A single tryptophan, the only one in the target, lies at one side of a helical site on FliS, a flagellar export chaperone from Orenia. Around it, aliphatic side chains mingle with asparagines, a tyrosine and several acidic residues. The binder is a nanobody. All structures and outcomes described here are computed, and none comes from an assay.

Target sequence: MSNTQEYSQEELLLMLYSGAIKFCDEAKEALNNQNIELFNNKLKKIQAIINELMVTLDVKQGGEIAENLYNLYEYINRRLIQANIRKDITILEEVSVLLIDLKEGWEKVVNSGFSDKEGRS

Starting nanobody: QVQLQESGGGLVQAGGSLRLSCAASERLLSLKAVGWFRQGPGKEREFAAAIITSGTLTYYADSVKGRFTISRDNDKNTVYLQMNSLKPDDTAVYYCAARTLGLFLSMKREENYDYWGQGTQVTVSS

Backbone model:
């Protein structure tokens, strides 16, 4: 009862975005503190969230929005690899901006009342 | 408010190349993405390519993938479309388009673009 009725699919998706954004902030702080091990651990957590978002996409039925999100998630994963290689905070800032933009997009779809009719991702 | 000016169109033989330019009246970073659409004779306008302004992610229609390359030069406020291995089917008016809408919505739908150039003709002779 608590798992399926506590959070809507939409709420769970927005929580994943918020978690990824939070881990971006923590990864930046870890790098500023020269804690490379914590930085790597936070990057892995961001990647795990992105992979979960990709797995839950219904590309077959989600149409152009799902295809677009898949491309953005795949791009974010590639940028995270580069952030790790280069130890580059500016890439984490780029990823955070993209995640915020996507979260806002989901929020607007919910507010317009079209989320159930146009996409089930 | 944003004005877009295309250039670089013209007549080219099949197999040839052209580079289109799209100059924006504002900084590219004030936009979310810039793209190219095209309309061939007797056809509806269709997506060709797009690039986000906050990174380097690019999008291509299947029909141009591998032959066209979109890029941007932030210092010149210009987006380029390099078109190689041109075919007669690439004959079209090419439109530059820009959007302030977020990246959640599809890059390939023309209604998601707020600003449009006047178009430049590309003709590929066989």
């Amino acid at each position: 009862m608590s798992n399926t009725q506590e959070y809507s699919q939409e709420e769970l998706l927005l929580m994943l975005y918020s978690g990824a954004i939070k881990f971006c902030d923590e990864a930046k702080e870890a790098l500023n503190n020269q804690n490379i091990e914590l930085f790597n651990n936070k990057l892995k957590k961001i990647q795990a969230i992105i992979n979960e978002l990709m797995v839950t996409l219904d590309v077959k039925q989600g149409g152009e929005i799902a295809e677009n999100l898949y491309n953005l998630y795949e791009y974010i994963n590639r940028r995270l690899i580069q952030a790790n290689i280069r130890k580059d905070i500016t890439i984490l800032e780029e990823v955070s901006v993209l995640l915020i933009d996507l979260k806002e997009g989901w929020e607007k779809v919910v507010n317009s009342g079209f989320s159930d009719k146009e996409g089930r991702s | 408010q944003v004005q877009l000016q295309e250039s670089g169109g013209g007549l080219v033989q099949a197999g040839g190349s052209l580079r289109l330019s799209c100059a924006a009246s504002e900084r590219l970073l004030s936009l979310k993405a810039v793209g190219w659409f095209r309309q061939g004779p007797g056809k509806e306008r269709e997506f060709a390519a797009a690039i986000i302004t906050s990174g380097t992610l690019t999008y291509y229609a299947d029909s141009v993938k591998g032959r066209f390359t979109i890029s941007r030069d932030n210092d010149k406020n210009t987006v380029y479309l390099q078109m190689n291995s041109l075919k007669p089917d690439d004959t079209a008016v090419y439109y530059c388009a820009a959007r302030t809408l977020g990246l959640f919505l599809s890059m390939k739908r023309e209604e998601n673009y707020d600003y449009w150039g006047q178009g430049t003709q590309v003709t590929v002779s066989s």

Numbering is sequential along each chain, without an antibody scheme. Each step modifies the running best and is compared with it.

## Step 1: L105I

L105I in CDR3 is predicted to be neutral and is not kept. Both isomers make a backbone hydrogen bond to target N68, an interaction that needs no particular side chain.

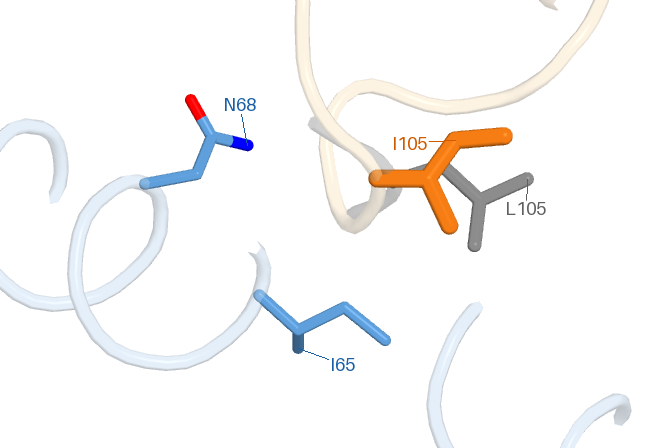
L105I near target I65 and N68, with the old side chain gray, the new one orange and target residues blue. In every panel, a dashed line is a polar contact in that particular model; the discussion ignores those that don't recur across predictions.

## Step 2: L57I

L57I in CDR2 ranks worse and is dropped. Isoleucine still rests against target L72 and Y75, but binder L103 loses contact with that same L72. Branching nearer the backbone may disturb the packing shared by the two loops.

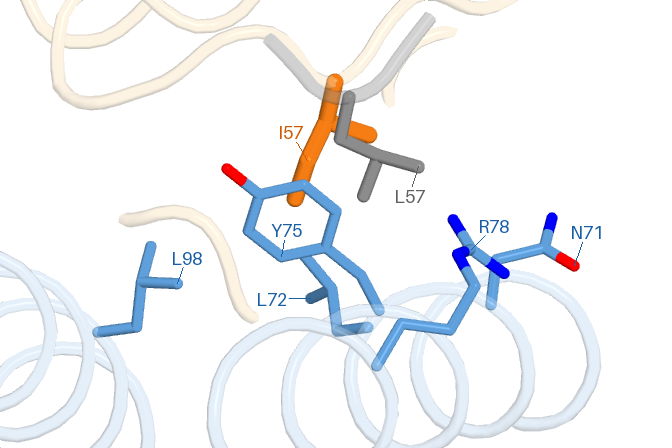
L57I with target N71, L72 and Y75.

## Step 3: Y59N

Y59N in CDR2 gives a far poorer predicted binder. The tyrosine hydrogen-bonds to target N68 and lies against N71, whereas the variant cannot be placed reliably. Asparagine is polar too, but may be too short to span the gap. Tyrosine stays.

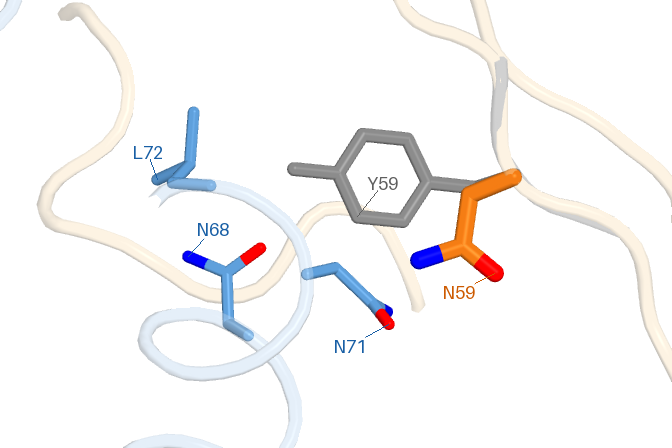
Y59N laid onto the earlier pose, beside target N68, N71 and L72.

## Step 4: L103W

L103W in CDR3 is far inferior by the score and is discarded. The leucine packs against target L72 and D101, with backbone hydrogen bonds to N68 and D101. Tryptophan yields no dependable pose, perhaps because its indole is too bulky for this space.

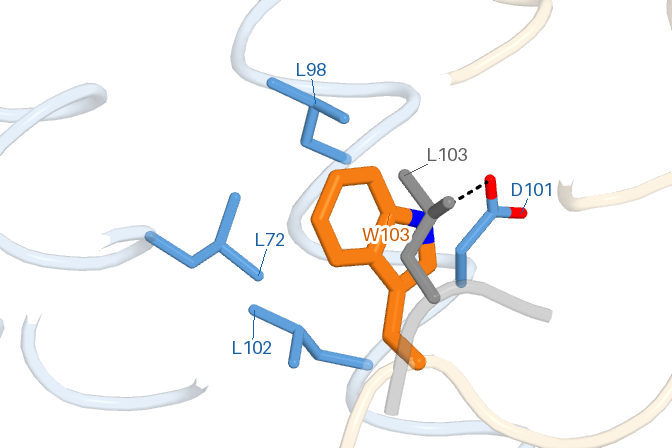
L103W among target L72, L98, D101 and L102.

## Step 5: I52V/Y59N/K108N

I52V/Y59N/K108N ranks far worse, and none of it is retained. Originally, I52 in CDR2 grazes target Y75 and L98, Y59 bonds to target N68, and K108 in CDR3 forms a salt bridge with target E67. The variant's position is uncertain. Y59N alone causes a similar fall, so little can be inferred about its companions.

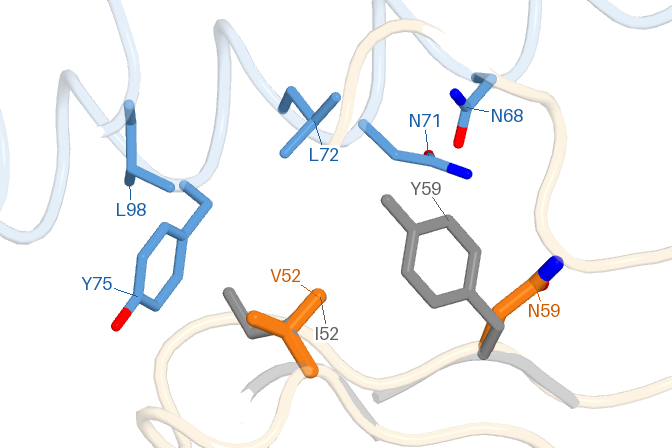
Y59N and I52V laid onto the earlier pose, near target N68, N71, Y75 and L98.

## Step 6: I52T/Y59F/L105R

I52T/Y59F/L105R is predicted to be strongly deleterious and is set aside. It makes position 52 more polar, removes the hydroxyl that can reach target N68, and adds a charge to CDR3. With no trustworthy pose, these effects cannot be separated.

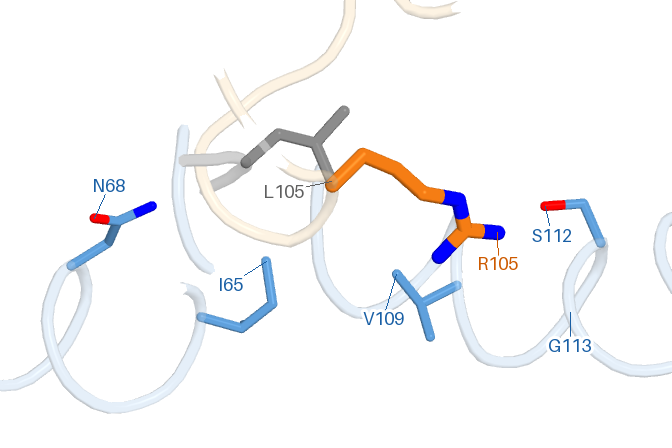
L105R near target I65, N68 and V109.

## Step 7: K108H

K108H ranks about the same, and lysine stays. The salt bridge to target E67 disappears, and histidine finds no lasting partner. That ion pair seems dispensable here, as exposed ones often are.

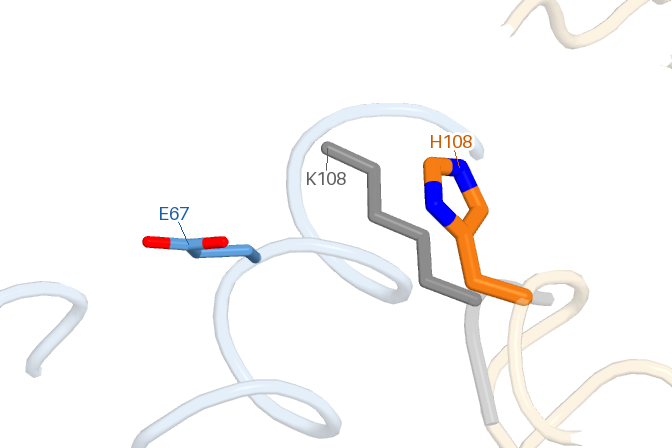
K108H opposite target E67.

## Step 8: Y59Q

Y59Q is level by the score and is not adopted. Glutamine only brushes target N68, giving up the tyrosine's hydrogen bond and packing on N71, while binder L103 loses target L72. The tyrosine's contacts thus appear nonessential. Extra reach may be why glutamine fares better than asparagine, though the contacts do not establish this.

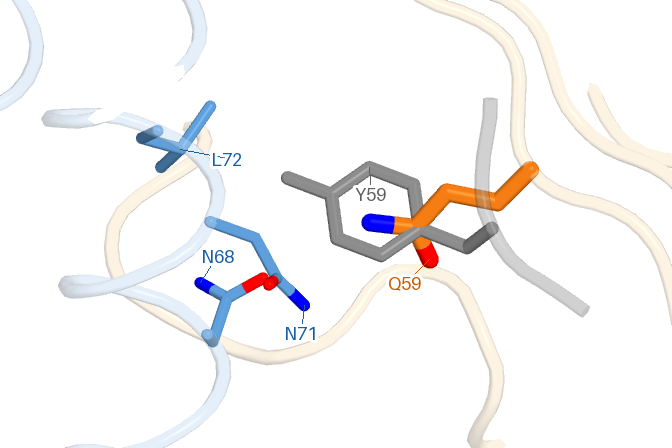
Y59Q with target N68, N71 and L72.

## Step 9: T56W

T56W in CDR2 makes a much poorer predicted binder and is rejected. Threonine has a backbone hydrogen bond to target Y75, but the variant has no credible placement. A large ring may crowd the loop where it closely approaches the helix.

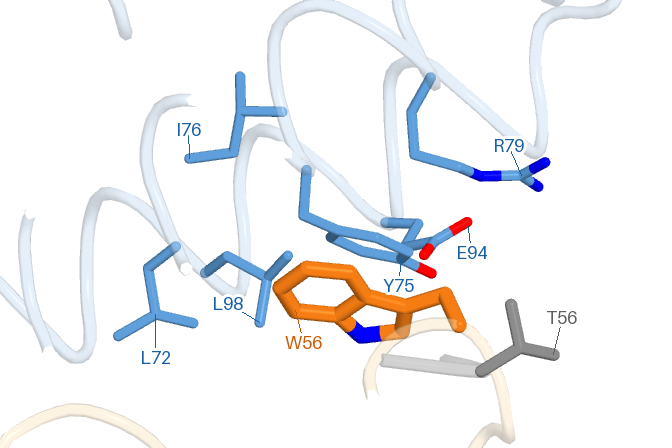
T56W laid onto the earlier pose, among target Y75, I76, R79 and E94.

## Step 10: L57I/L103Y/L105E

L57I/L103Y/L105E ranks far worse and goes no further. Binder I57 and E105 preserve the earlier contacts. Y103 adds packing on target L102 and a hydrogen bond to D101, but its own backbone bond to D101 is gone. Binder I52 and Y59 gain packing, while F104 loses its backbone bond to target N68 and R109 releases target E64. The new contacts apparently fail to offset the losses, and no one replacement can be assigned the whole fall.

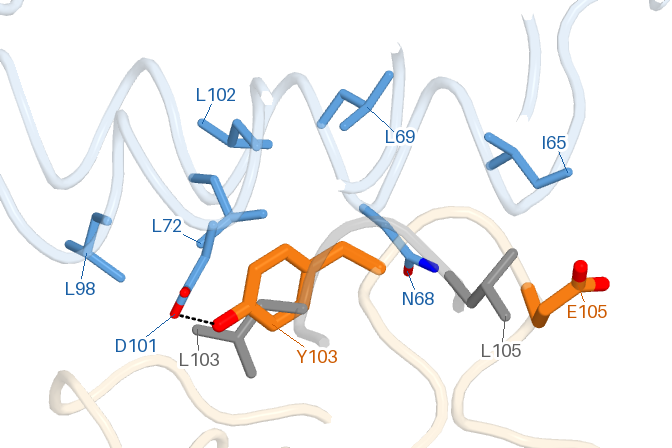
L103Y and L105E with target I65, N68, L72, D101 and L102.

## Step 11: F104L

F104L in CDR3 is superior by the score and becomes the running best. Phenylalanine occupies a hydrophobic patch formed by target I65, L69, G105, V109 and the lone tryptophan, W106. Leucine trades V109 for target L102 and keeps the rest, including the backbone bond to N68. The smaller, more flexible side chain probably fits more comfortably between the helices.

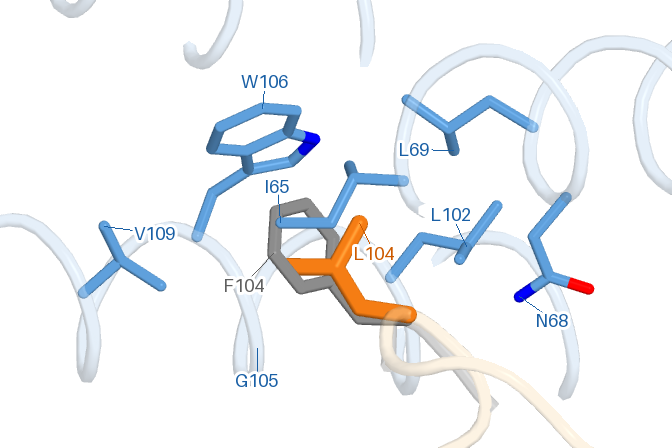
F104L among target I65, L69, L102, G105, W106 and V109.

## Step 12: T56D/L57Y/L105Y

T56D/L57Y/L105Y is a better predicted binder, and all three replacements carry forward. D56 loses one of the threonine's hydrogen bonds to target Y75, keeps the backbone one, and adds a backbone bond with E94. Y57 extends the packing on target L72 and Y75 to N71 and gains a backbone bond to Y75. Y105, like the leucine in the running best, touches target I65 and bonds to N68. Broader CDR2 contact is a plausible cause, but the credit belongs to the set.

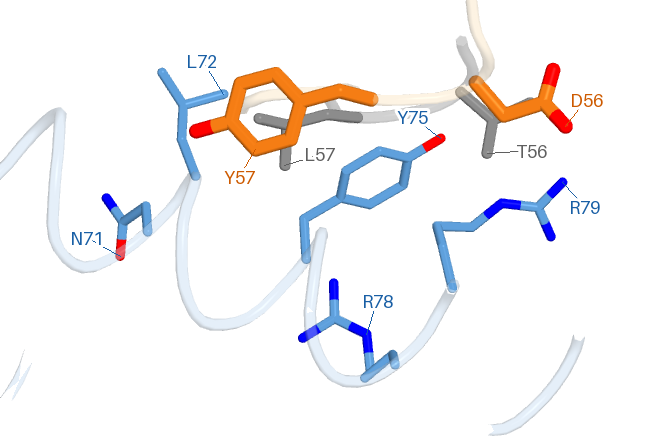
L57Y and T56D near target N71, L72, Y75, R78 and R79.

## Step 13: R99L

R99L in CDR3 is much inferior by the score, so arginine remains. Neither side chain contacts the target consistently. Yet binder L103 loses its backbone bond to target D101, and L104 loses both target I65 and its bond to N68, although binder K32 gains contacts with target D101 and E104. The arginine may support the loop's shape from outside the interface.

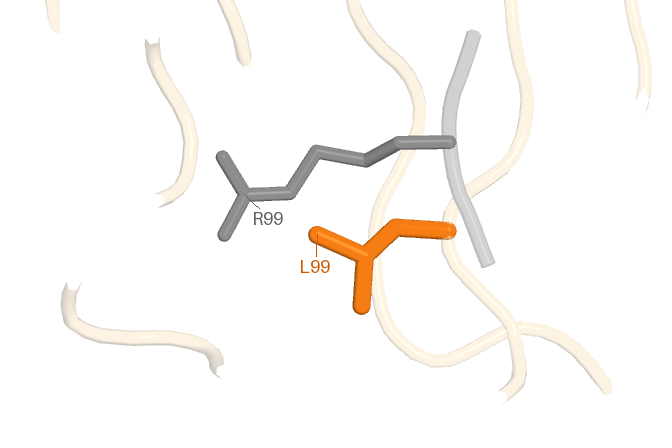
R99L, with no target residue close enough to be drawn.

## Step 14: G102H

G102H in CDR3 is predicted to be beneficial and joins the running best. Glycine scarcely reaches target D101, while histidine lies against target D101, E104, G105 and K108. Its polar ring likely fills vacant space beside this charged stretch of helix.

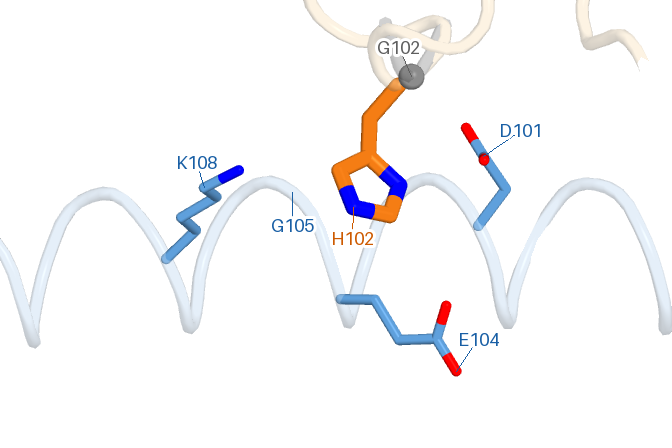
G102H against target D101, E104, G105 and K108.

## Step 15: K108F

K108F ranks far worse and is not kept. The salt bridge to target E67 goes, with no steady contact in its place. Binder Y57 loses its backbone bond to target Y75 and L103 loses target L98, while I52 and H102 each gain a contact. Histidine forfeited the same bridge without cost in an earlier design, so the trouble may be a hydrophobic ring in polar surroundings.

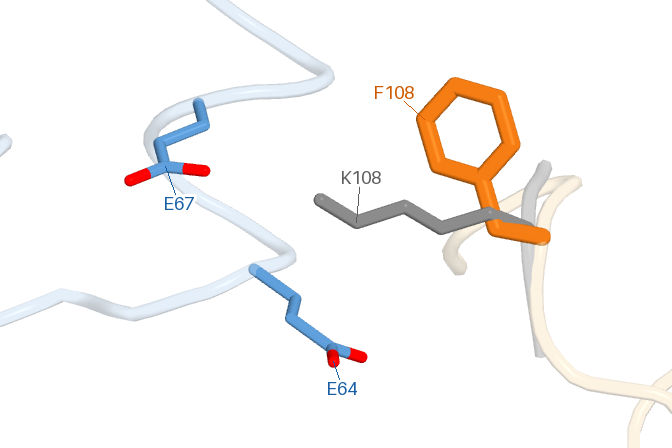
K108F near target E64 and E67.

## Step 16: L103G

L103G is predicted to be highly deleterious, and leucine is retained. Its packing on target L98 and D101 and backbone bonds to N68 and D101 all vanish. The nanobody shifts, and binder H102, L104 and R109 lose contacts too. Together with the tryptophan result, this suggests that a medium-sized side chain holds the loop in place.

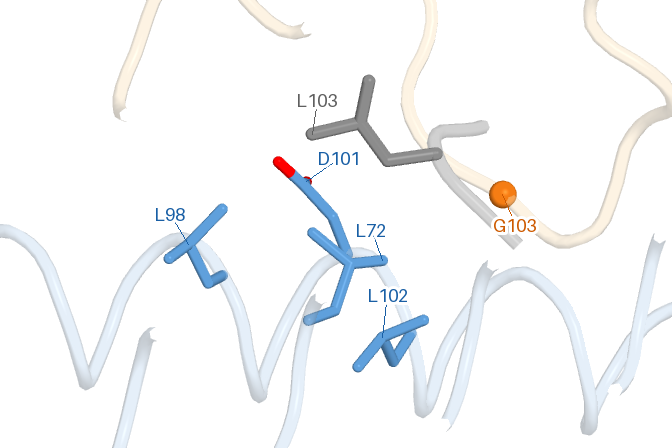
L103G with target L72, L98, D101 and L102.

## Step 17: K32R

K32R in CDR1 ranks essentially level, leaving the running best unchanged. Lysine packs on target D101 and forms a salt bridge with it. Arginine gives up the packing but bridges both D101 and target E104, to which binder H102 now also hydrogen-bonds. Either cation seems to suit this acidic patch.

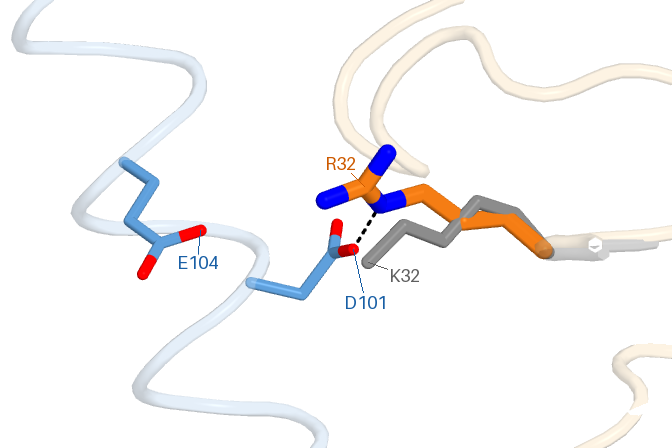
K32R facing target D101 and E104.

## What the site favors

The overall best carries T56D/L57Y/G102H/F104L/L105Y. It ranks far better than the start, and its interface is predicted with confidence.

Final nanobody: QVQLQESGGGLVQAGGSLRLSCAASERLLSLKAVGWFRQGPGKEREFAAAIITSGDYTYYADSVKGRFTISRDNDKNTVYLQMNSLKPDDTAVYYCAARTLHLLYSMKREENYDYWGQGTQVTVSS

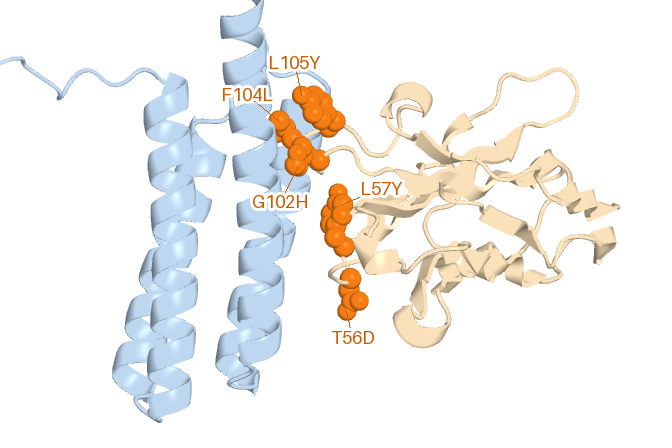
The final complex, with the target pale blue, the binder pale orange and side chains that differ from the start as orange spheres.

The predictions favor an interface centered on CDR3, whose backbone at positions 103 to 105 hydrogen-bonds to target N68. Leucine suits both 103, against target L98 and D101, and 104, in the hydrophobic patch beside target W106. Histidine at 102 covers the adjoining charged surface, while 105 accepts leucine, isoleucine or, within a set of replacements, tyrosine.

In CDR2, the favored design places D56 and Y57 against target Y75, with tyrosine at 59, where glutamine is also tolerated. Around the rim, a cation at 32 pairs with target D101, and binder K108 and R109 meet target E67 and E64.

The predictions disfavor tryptophan at binder positions 56 and 103, glycine at 103, isoleucine at 57, asparagine at 59 and phenylalanine at 108. They also favor keeping binder R99, which appears to matter without making any steady contact with the target.